The target is small ribosomal subunit protein bS6 from Planctomycetota.

Target sequence: MAERLYECMFLLDSGRYAQDPQGTEKIVQEILERCEAELVVSTPWQEGKLAYEIDGHRKGLHYLTYFKMDASQVTAFARICKLNEVVIRQLLLDHDEKLFSLLTQQVQPPESEESQEEPVAVGAGAEKSSTDDASSTEGDK

Starting binder: QNFPPFSDDYSTGNIYWNADMPEFAERARRFLESNGLVARVEPDSILKYRPVKSKAEKLALDIKVVREMRRIFMELQ

Folding the sequences together gives this model.
């Protein structure tokens, strides 16, 4: 039993996505739940015209996901995707921990910190005891 | 068919795609080999790769591989 870190790029029915984005994303979540996978992050990636018709589809949405799943579930994952009417194709990659962390960070939107409390008048306010190059990073944030 | 990682160098991985995309395996294999990786296409649409005694920087190569596999996948649709 070996949990692994995965990236999957789905090619999804873009017509279904356009009509019901939340419902389509729920279908992807349900696929992952059936494989006991833990979704970490997901994002629509790119919509595009297909080079040829696939199963009656002429357009598709590439949808990128990152999740944790036991490696024993890979065969079931592929079968569930094949049987799902919303999933046209999928590309599954495993990643090591360092790569997974980097890629998932790049997908998650950064927090806005324009309202950070830059010290307008407190440029040197970090030295309570005057030898304190102490990072005011420890403030109770 | 055992393709384990065995040192800490080392861009290794498994790629799984749809059986109706035979051209994916060919293009993926070419790319991997051109970057000094051994690629083996196995049954059931699995491609495994590992370095051929390469000292390439693992993270940079990993990112390059991921980006290209996505690009090939999207291009063949």
């Amino acid at each position: 039993m070996a949990e692994r870190l995965y990236e999957c790029m789905f090619l999804l029915d873009s017509g279904r996505y356009a009509q019901d984005p939340q419902g389509t994303e729920k279908i992807v979540q349900e696929i992952l739940e059936r494989c006991e996978a833990e979704l970490v992050v997901s994002t629509p990636w790119q919509e595009g015209k297909l080079a040829y018709e696939i199963d009656g589809h002429r357009k598709g949405l590439h949808y990128l996901t990152y999740f944790k799943m036991d490696a024993s579930q890979v065969t079931a994952f592929a079968r569930i995707c094949k049987l799902n009417e919303v999933v046209i194709r999928q590309l599954l990659l495993d990643h090591d921990e360092k790569l997974f962390s980097l890629l998932t960070q790049q997908v998650q939107p950064p927090e806005s910190e324009e309202s950070q409390e830059e010290p307008v008048a407190v440029g040197a306010g970090a030295e309570k005891s005057s030898t304190d190059d102490a990072s005011s990073t420890e403030g109770d944030k | 068919q055992n393709f384990p990682p065995f040192s800490d160098d080392y861009s290794t991985g498994n790629i799984y795609w749809n059986a109706d995309m035979p051209e994916f395996a060919e293009r993926a294999r070419r790319f991997l080999e051109s970057n000094g990786l051994v690629a083996r296409v196995e049954p059931d649409s699995i491609l495994k790769y590992r370095p051929v005694k390469s000292k390439a920087e693992k993270l940079a190569l990993d990112i390059k591989v991921v980006r290209e596999m996505r690009r090939i996948f999207m291009e063949l649709q």

All structures and outcomes here are computed rather than measured, so any statement about binding is a prediction from a modelled interface.

## Variant 1

N14G/N18D/L76M is expected to hurt relative to the starting design, which remains the current lead. Glycine keeps the binder's backbone pairing with target D94 but loses the other hydrogen bonds N14 makes there. D18 still reaches the backbone of target Q90, though not its side chain. These lost polar contacts are a likelier cost than the swap at binder 76, which only grazes the target.

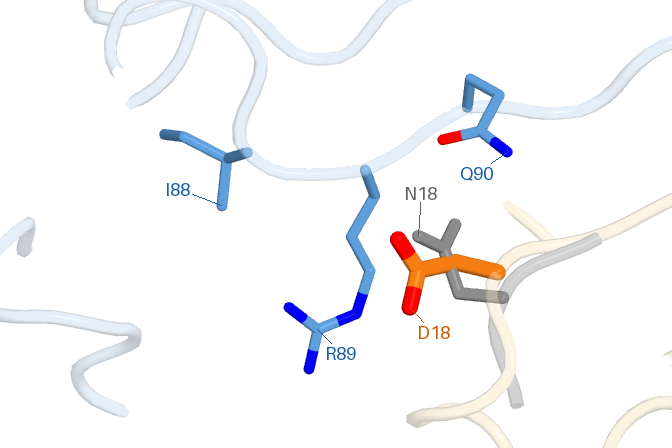
N18D near target R89 and Q90, with the old binder overlaid on the new pose; in close-ups the old side chain is gray, the new one orange and target residues blue. Here and below, any dashes link polar atoms that lie close in one sampled model; the text counts only contacts that most of the models share.

## Variant 2

Y16F/F24L/D62L/V66R should hurt badly. Binder R66 gains a salt bridge to target E7, but the pose shifts. Binder residue 16 loses its backbone pairing with target L92, and the smaller L24 hardly reaches target L91. The salt bridge from binder D20 to target R89 also goes. One new charge pair apparently cannot make up for a disturbed strand.

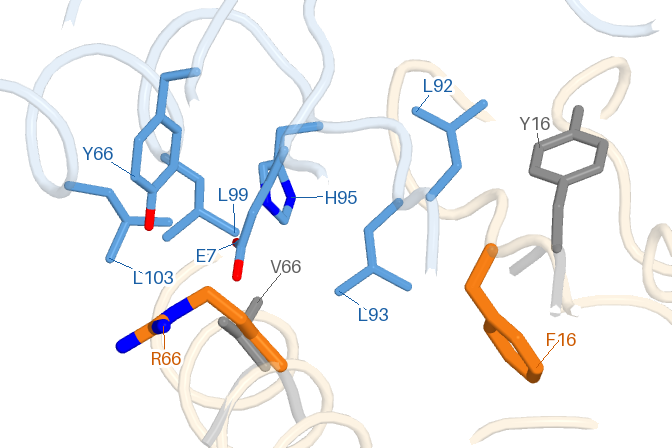
V66R and Y16F with target E7, L92, L93 and H95.

## Variant 3

The prediction for I15F/V66I/M69Y is that it hurts. Binder Y69 gains contact with target L93 and I66 keeps it, but F15 largely gives up the packing that isoleucine provides there. Binder N18 and D20 also lose contacts with target R89, suggesting that extra bulk around target L93 unsettles the binder's loop.

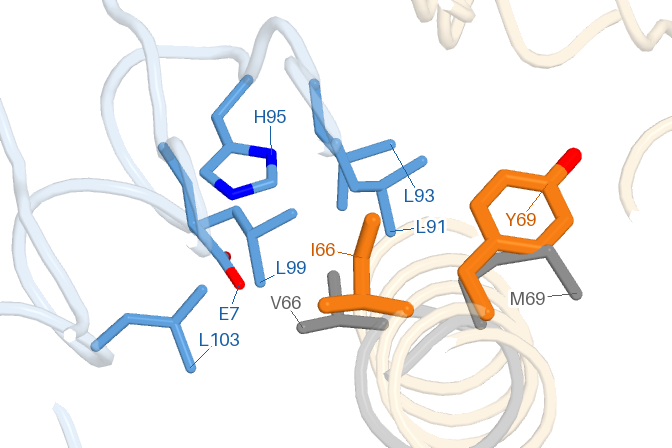
V66I and M69Y beside target L91, L93 and H95.

## Variant 4

G13K/Y16M/R70E/F73Q is expected to hurt severely, and the complex cannot be modelled reliably. In the current lead, binder R70 pairs with target E7, so glutamate would put like charges together. The swaps also remove two aromatic rings: binder Y16 lies against target V74 and L92, and binder F73 against target M9, H62 and L91. Any of these losses could contribute.

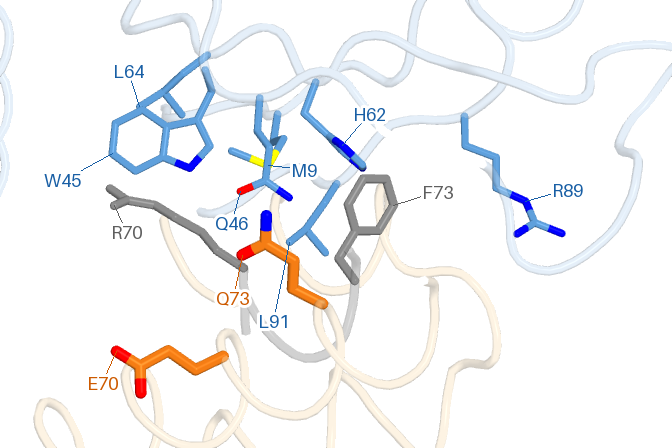
F73Q and R70E overlaid on the earlier pose, near target M9, H62, R89 and L91.

## Variant 5

N18A/M21Y/M74Y/Q77E is predicted to hurt. Alanine cannot make binder N18's side-chain hydrogen bonds to target Q90. Binder Y74 trades contact with target W45 for M9, while E77 loses glutamine's contacts with target L11 and R89 and its backbone bond to target A51. Binder Y21 stays against target R89, but D20's salt bridge to it disappears. Both the loop and the C-terminal end appear to loosen.

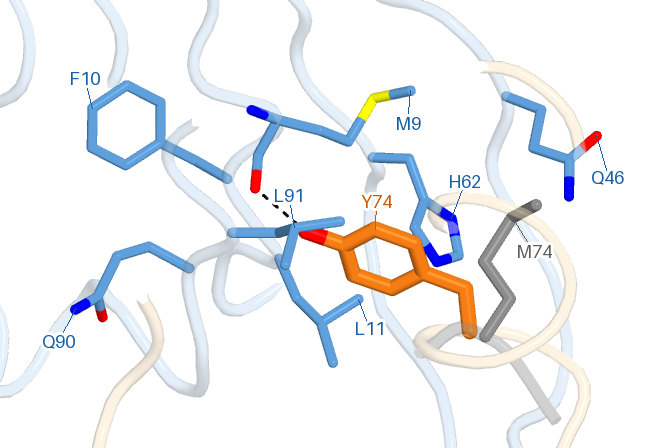
M74Y among target M9, L11 and H62.

## Variant 6

With F24W/R70S/Q77N, the expectation is that binding is hurt considerably. The contacts explain little of this: binder W24 still meets target L91, and N77 reproduces the glutamine's interactions. The visible loss is at binder 70, where serine hydrogen-bonds to target E7 but no longer covers target M9 or reaches Y66. Leaving that methionine less covered may be part of the cost.

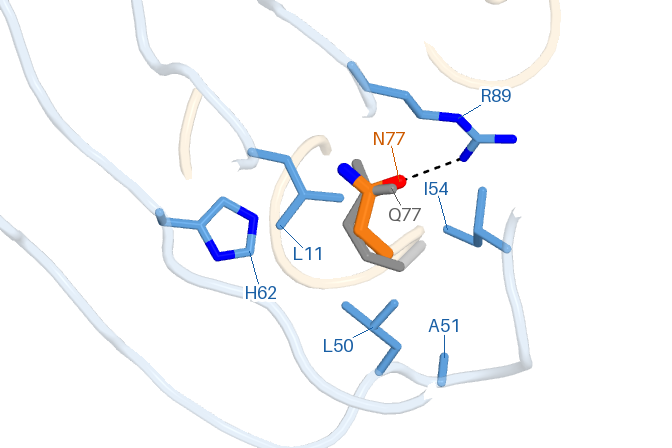
Q77N with target L11, A51 and R89.

## Variant 7

D62N/I63V/F73N is expected to make little difference, and the starting design stays the current lead. Binder N62 removes a negative charge close to target D96. Meanwhile, V63 recedes from target L102, and N73 keeps only target L91 from phenylalanine's broad patch. Relief of repulsion may offset the lost packing, or the ring may matter less than its contacts suggest.

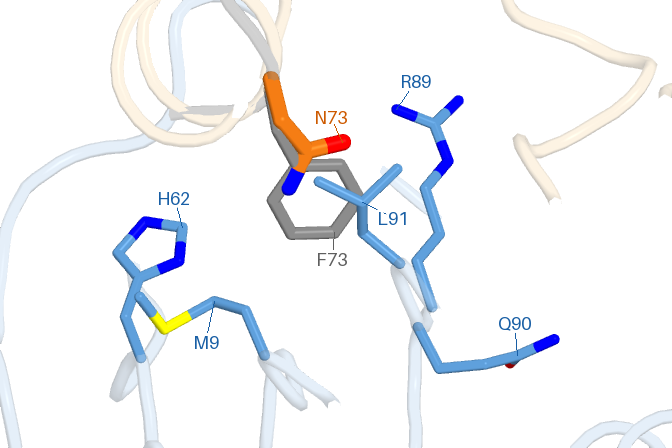
F73N facing target M9, H62, R89 and L91.

## Variant 8

D62E/K64L/V66S should hurt a great deal. Binder E62 keeps the unfavorable charge near target D96 and loses contact with L99. Binder S66 gives up valine's packing against target L93 and L103 without gaining a hydrogen bond, and binder R70 loses its bond to target Y66. Position 64 makes no steady target contact either way. The helix seems to lose packing with little in return.

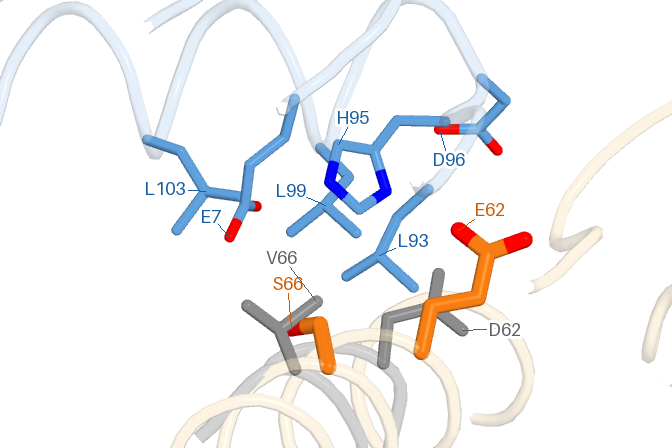
V66S and D62E near target E7, L93, D96 and L99.

## Variant 9

Y16R/D20S/M69K is predicted to hurt heavily, leaving no trustworthy model of the complex. Arginine would bring a charge to the nonpolar surface of target V74 and L92, and lysine another near target L91. Serine removes the binder's salt bridge to target R89. All three are plausible liabilities, and this variant cannot separate them.

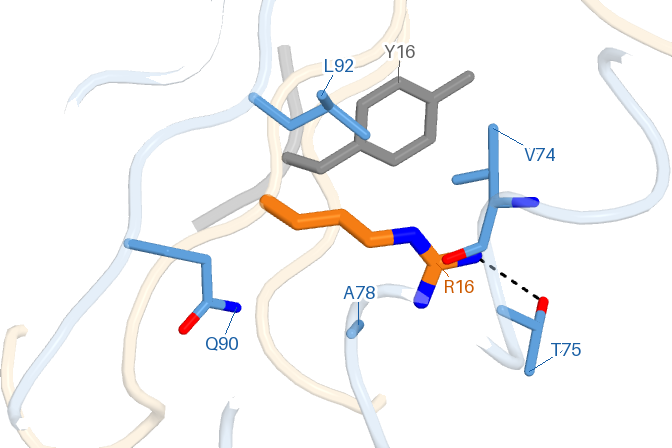
Y16R beside target V74 and L92.

## Variant 10

For D62Y/F73Y/M74G, the models suggest binding is badly hurt. Binder Y62 keeps contact with target L99. Y73 gains a hydrogen bond to the backbone of target Q90 but leaves M9 and H62. Glycine at binder 74 abandons target W45 and H62 and may also destabilize the helix. With binder D20's salt bridge gone too, the new bond seems poor compensation.

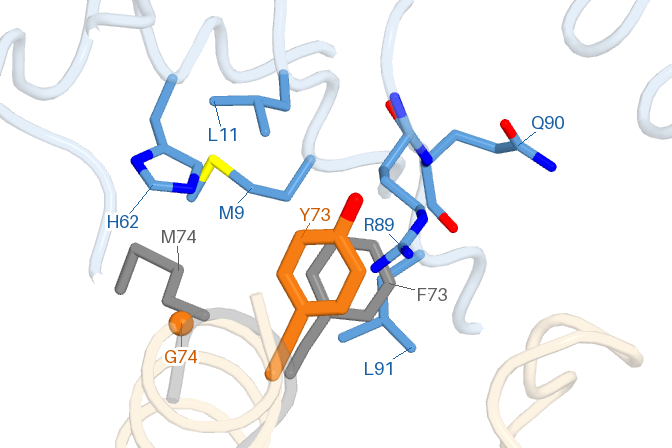
F73Y and M74G near target M9, H62 and Q90, with the old binder overlaid on the new pose.

## Variant 11

D9N/W17F/R70L is expected to help, and it becomes the current lead. Binder L70 keeps contact with target M9 while giving up arginine's salt bridge to E7 and hydrogen bond to Y66. Binder V66 also comes away from target L93. Lost contacts hardly explain a gain, but leucine may suit the nonpolar surface around target M9 better than a charged or small polar residue does. Binder N9 makes no steady contact and F17 only brushes target L91, though either could contribute indirectly.

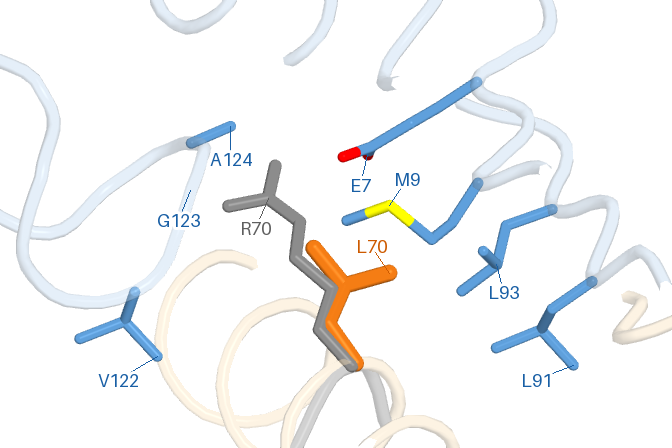
R70L with target E7, M9, L91 and L93.

## Variant 12

K58T/V66E/L76K is expected to hurt sharply against the new current lead, and no dependable pose emerges. Threonine removes the binder's salt bridge to target D96. Glutamate replaces a valine that touches target L103 and would sit near the acidic target E7. Both swaps plausibly worsen the charge match, while the role of binder K76 is unclear.

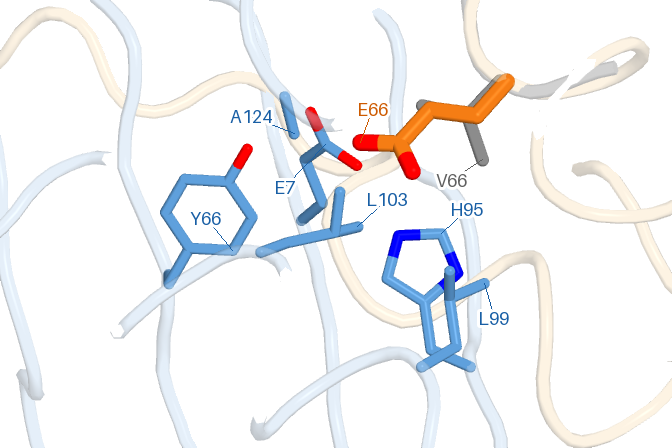
V66E overlaid on the earlier pose, near target E7, H95 and L103.

## Variant 13

N35Q/L37F/L47S/V66S is predicted to help, and all four swaps carry forward into the current lead. Only binder 66 contacts the target, exchanging packing against L103 for a hydrogen bond to E7. The same serine makes no such bond in variant 8, where binder R70 is still present, so R70L may have freed target E7 for a new partner. The other three swaps could act through the binder's fold, so serine cannot take sole credit.

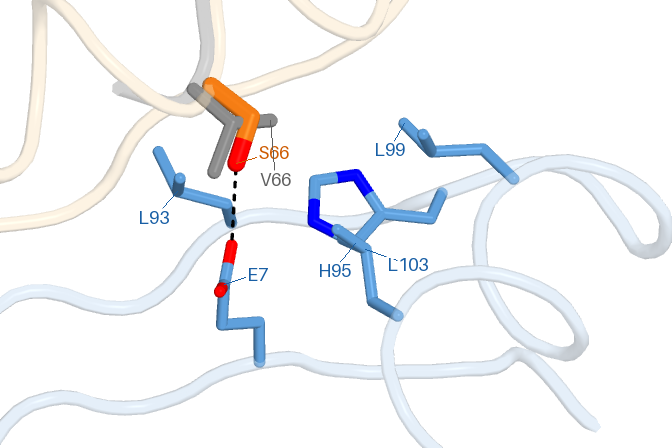
V66S with target E7, L93 and L103.

## Variant 14

D20N/S66D/M74F should hurt severely, with the binder no longer placed reliably. Asparagine removes the charge that pairs with target R89, and aspartate would face target E7 with a like charge. At binder 74, a rigid ring replaces the flexible methionine fitted among target M9, W45 and H62. Either electrostatics or shape could be responsible.

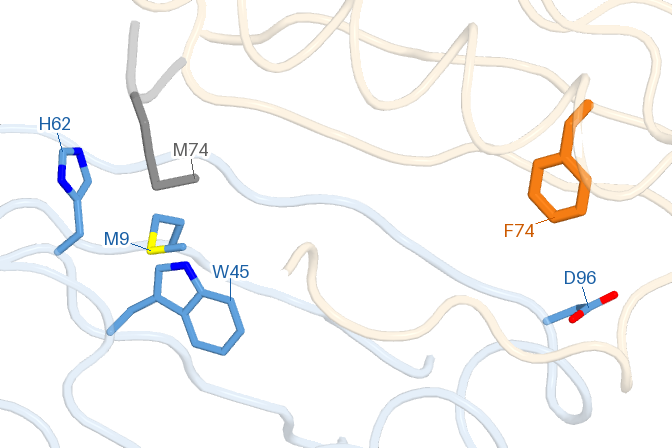
M74F overlaid on the earlier pose, among target M9, W45 and H62.

## Variant 15

F17I/F24Y/K55Q/M74L is expected to hurt greatly, and its pose is too uncertain to interpret. In the current lead, binder F17 and K55 only skim the target. The more engaged positions are binder 24, which would bring a hydroxyl toward target L91, and 74, where branched leucine may fit beside target W45 less well than methionine. Neither explanation is isolated.

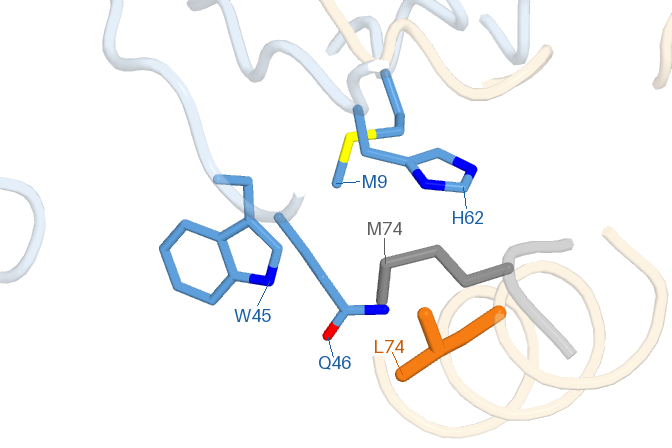
M74L overlaid on the earlier pose, near target M9, W45 and H62.

## Variant 16

Y16F/K55Y/S66A/L70M should neither help nor hurt appreciably, and it is not carried forward. Binder F16 preserves the contacts with target V74 and L92, so the hydroxyl looks dispensable and Y16F alone is unlikely to explain variant 2. Binder A66 loses the bond to target E7. M70 extends to target L91 and L93, while Y55 hydrogen-bonds to target D96 and rests against K98. These gains and losses may cancel.

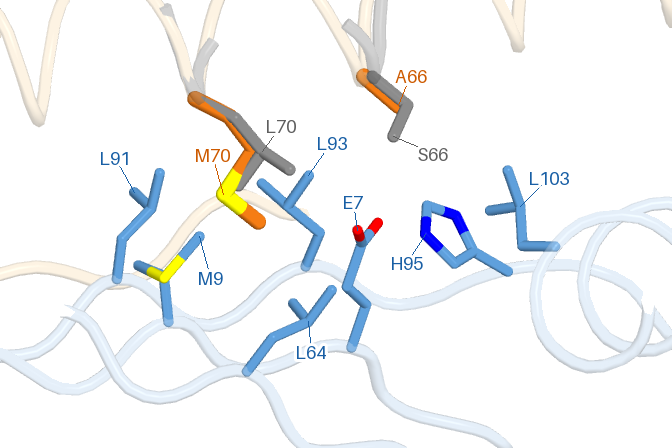
L70M and S66A with target E7, M9, L91 and L93.

## Variant 17

N14D/F17K/L59F/D62F is predicted to hurt markedly. The binder adopts a different pose in which residues 14 and 17 have no steady target contact. Binder F59 and F62 touch target L102 and L99, but the hydrogen bonds to target D94 from position 14 are gone. Repulsion between binder D14 and target D94 is a plausible cause, as is the added bulk on the helix.

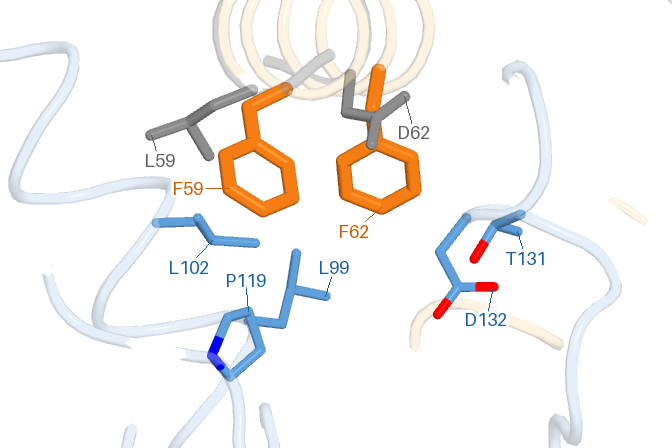
L59F and D62F near target L99 and L102, with the old binder overlaid on the new pose.

## Variant 18

The models indicate that G13A/K58Q/I63T hurts. Binder Q58 loses the salt bridge to target D96, and T63 scarcely reaches target L102. Binder N14 loses its backbone pairing with target D94, perhaps because the neighboring alanine restricts the strand. Binder R67 picks up a salt bridge to target E7 as S66 lets go, but this apparently does not cover the losses.

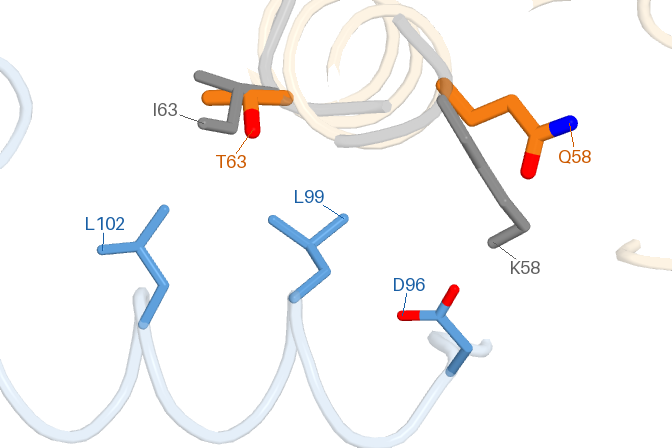
I63T and K58Q with target D96, L99 and L102.

## Variant 19

N18Q/D62Y/F73W/M74R is expected to hurt substantially, despite several new contacts. Binder Y62 meets target H95 and L99, R74 hydrogen-bonds to target Q46, and the C-terminal backbone bonds to target Y52. However, binder W73 loses target H62, R74 loses target M9, and Q18 loses a hydrogen bond to target Q90. Binder I63, S66 and M69 also lose contacts, suggesting that the larger side chains unseat the helix.

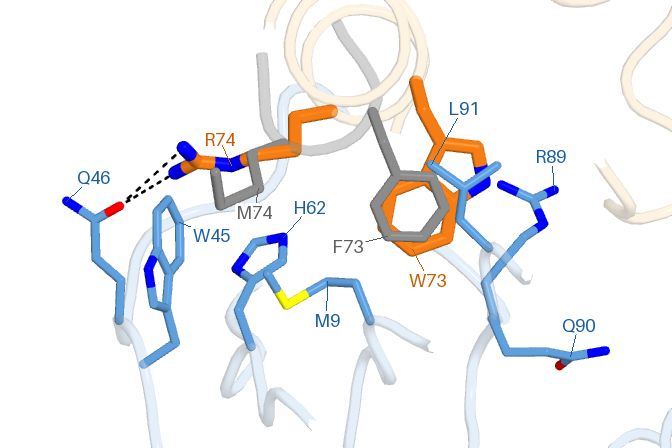
F73W and M74R among target M9, W45, Q46 and H62.

## What this target wants

The best design is variant 13, which carries D9N/W17F/N35Q/L37F/L47S/V66S/R70L. Its interface is modelled with confidence, and it is predicted to bind far better than the starting design.

Final binder: QNFPPFSDNYSTGNIYFNADMPEFAERARRFLESQGFVARVEPDSISKYRPVKSKAEKLALDIKVSREMLRIFMELQ

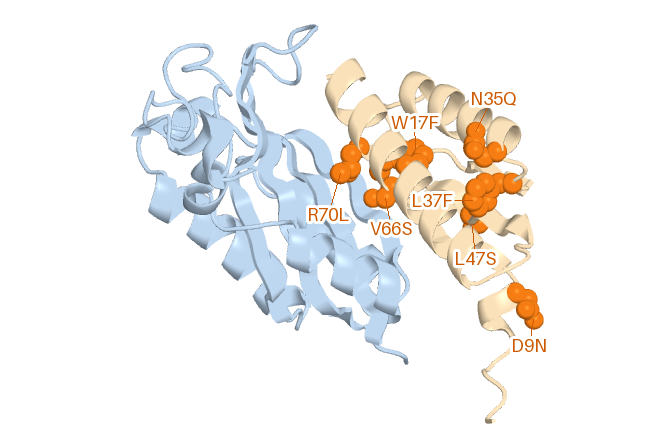
The final complex, with the target pale blue, the binder pale orange and side chains that differ from the start as orange spheres.

Because swaps always come in groups, these preferences are inferences. The predictions favor a binder strand paired with the backbone of target L92 and D94. It needs asparagine at binder 14, isoleucine at 15 against target L93, and tyrosine or phenylalanine at 16 against target V74 and L92. Beyond the strand, they favor binder N18 bonding to target Q90, D20 pairing with target R89, and F24 against target L91.

Along the binder's second helix, the predictions favor K58 opposite target D96, with L59 and I63 against target L99 and L102. Position 70 does best with leucine or methionine over target M9, and alongside that leucine, serine at 66 can bond to target E7. Binder M74 is worth keeping against target M9, W45 and H62, since every variant that replaces it fares worse, as is Q77 beside target L11 and A51. Binder F73 makes broad contacts, although asparagine there is tolerated together with D62N/I63V.

The predictions argue against acidic residues at binder 14, 66 or 70, near target D94 and E7, and against losing the charges at binder 20 and 58. Binder D62 remains close to the like charge of target D96, but no variant with a bulky replacement does well. Above all, they disfavor adding contacts at the expense of the strand pairing or the seating of the helix.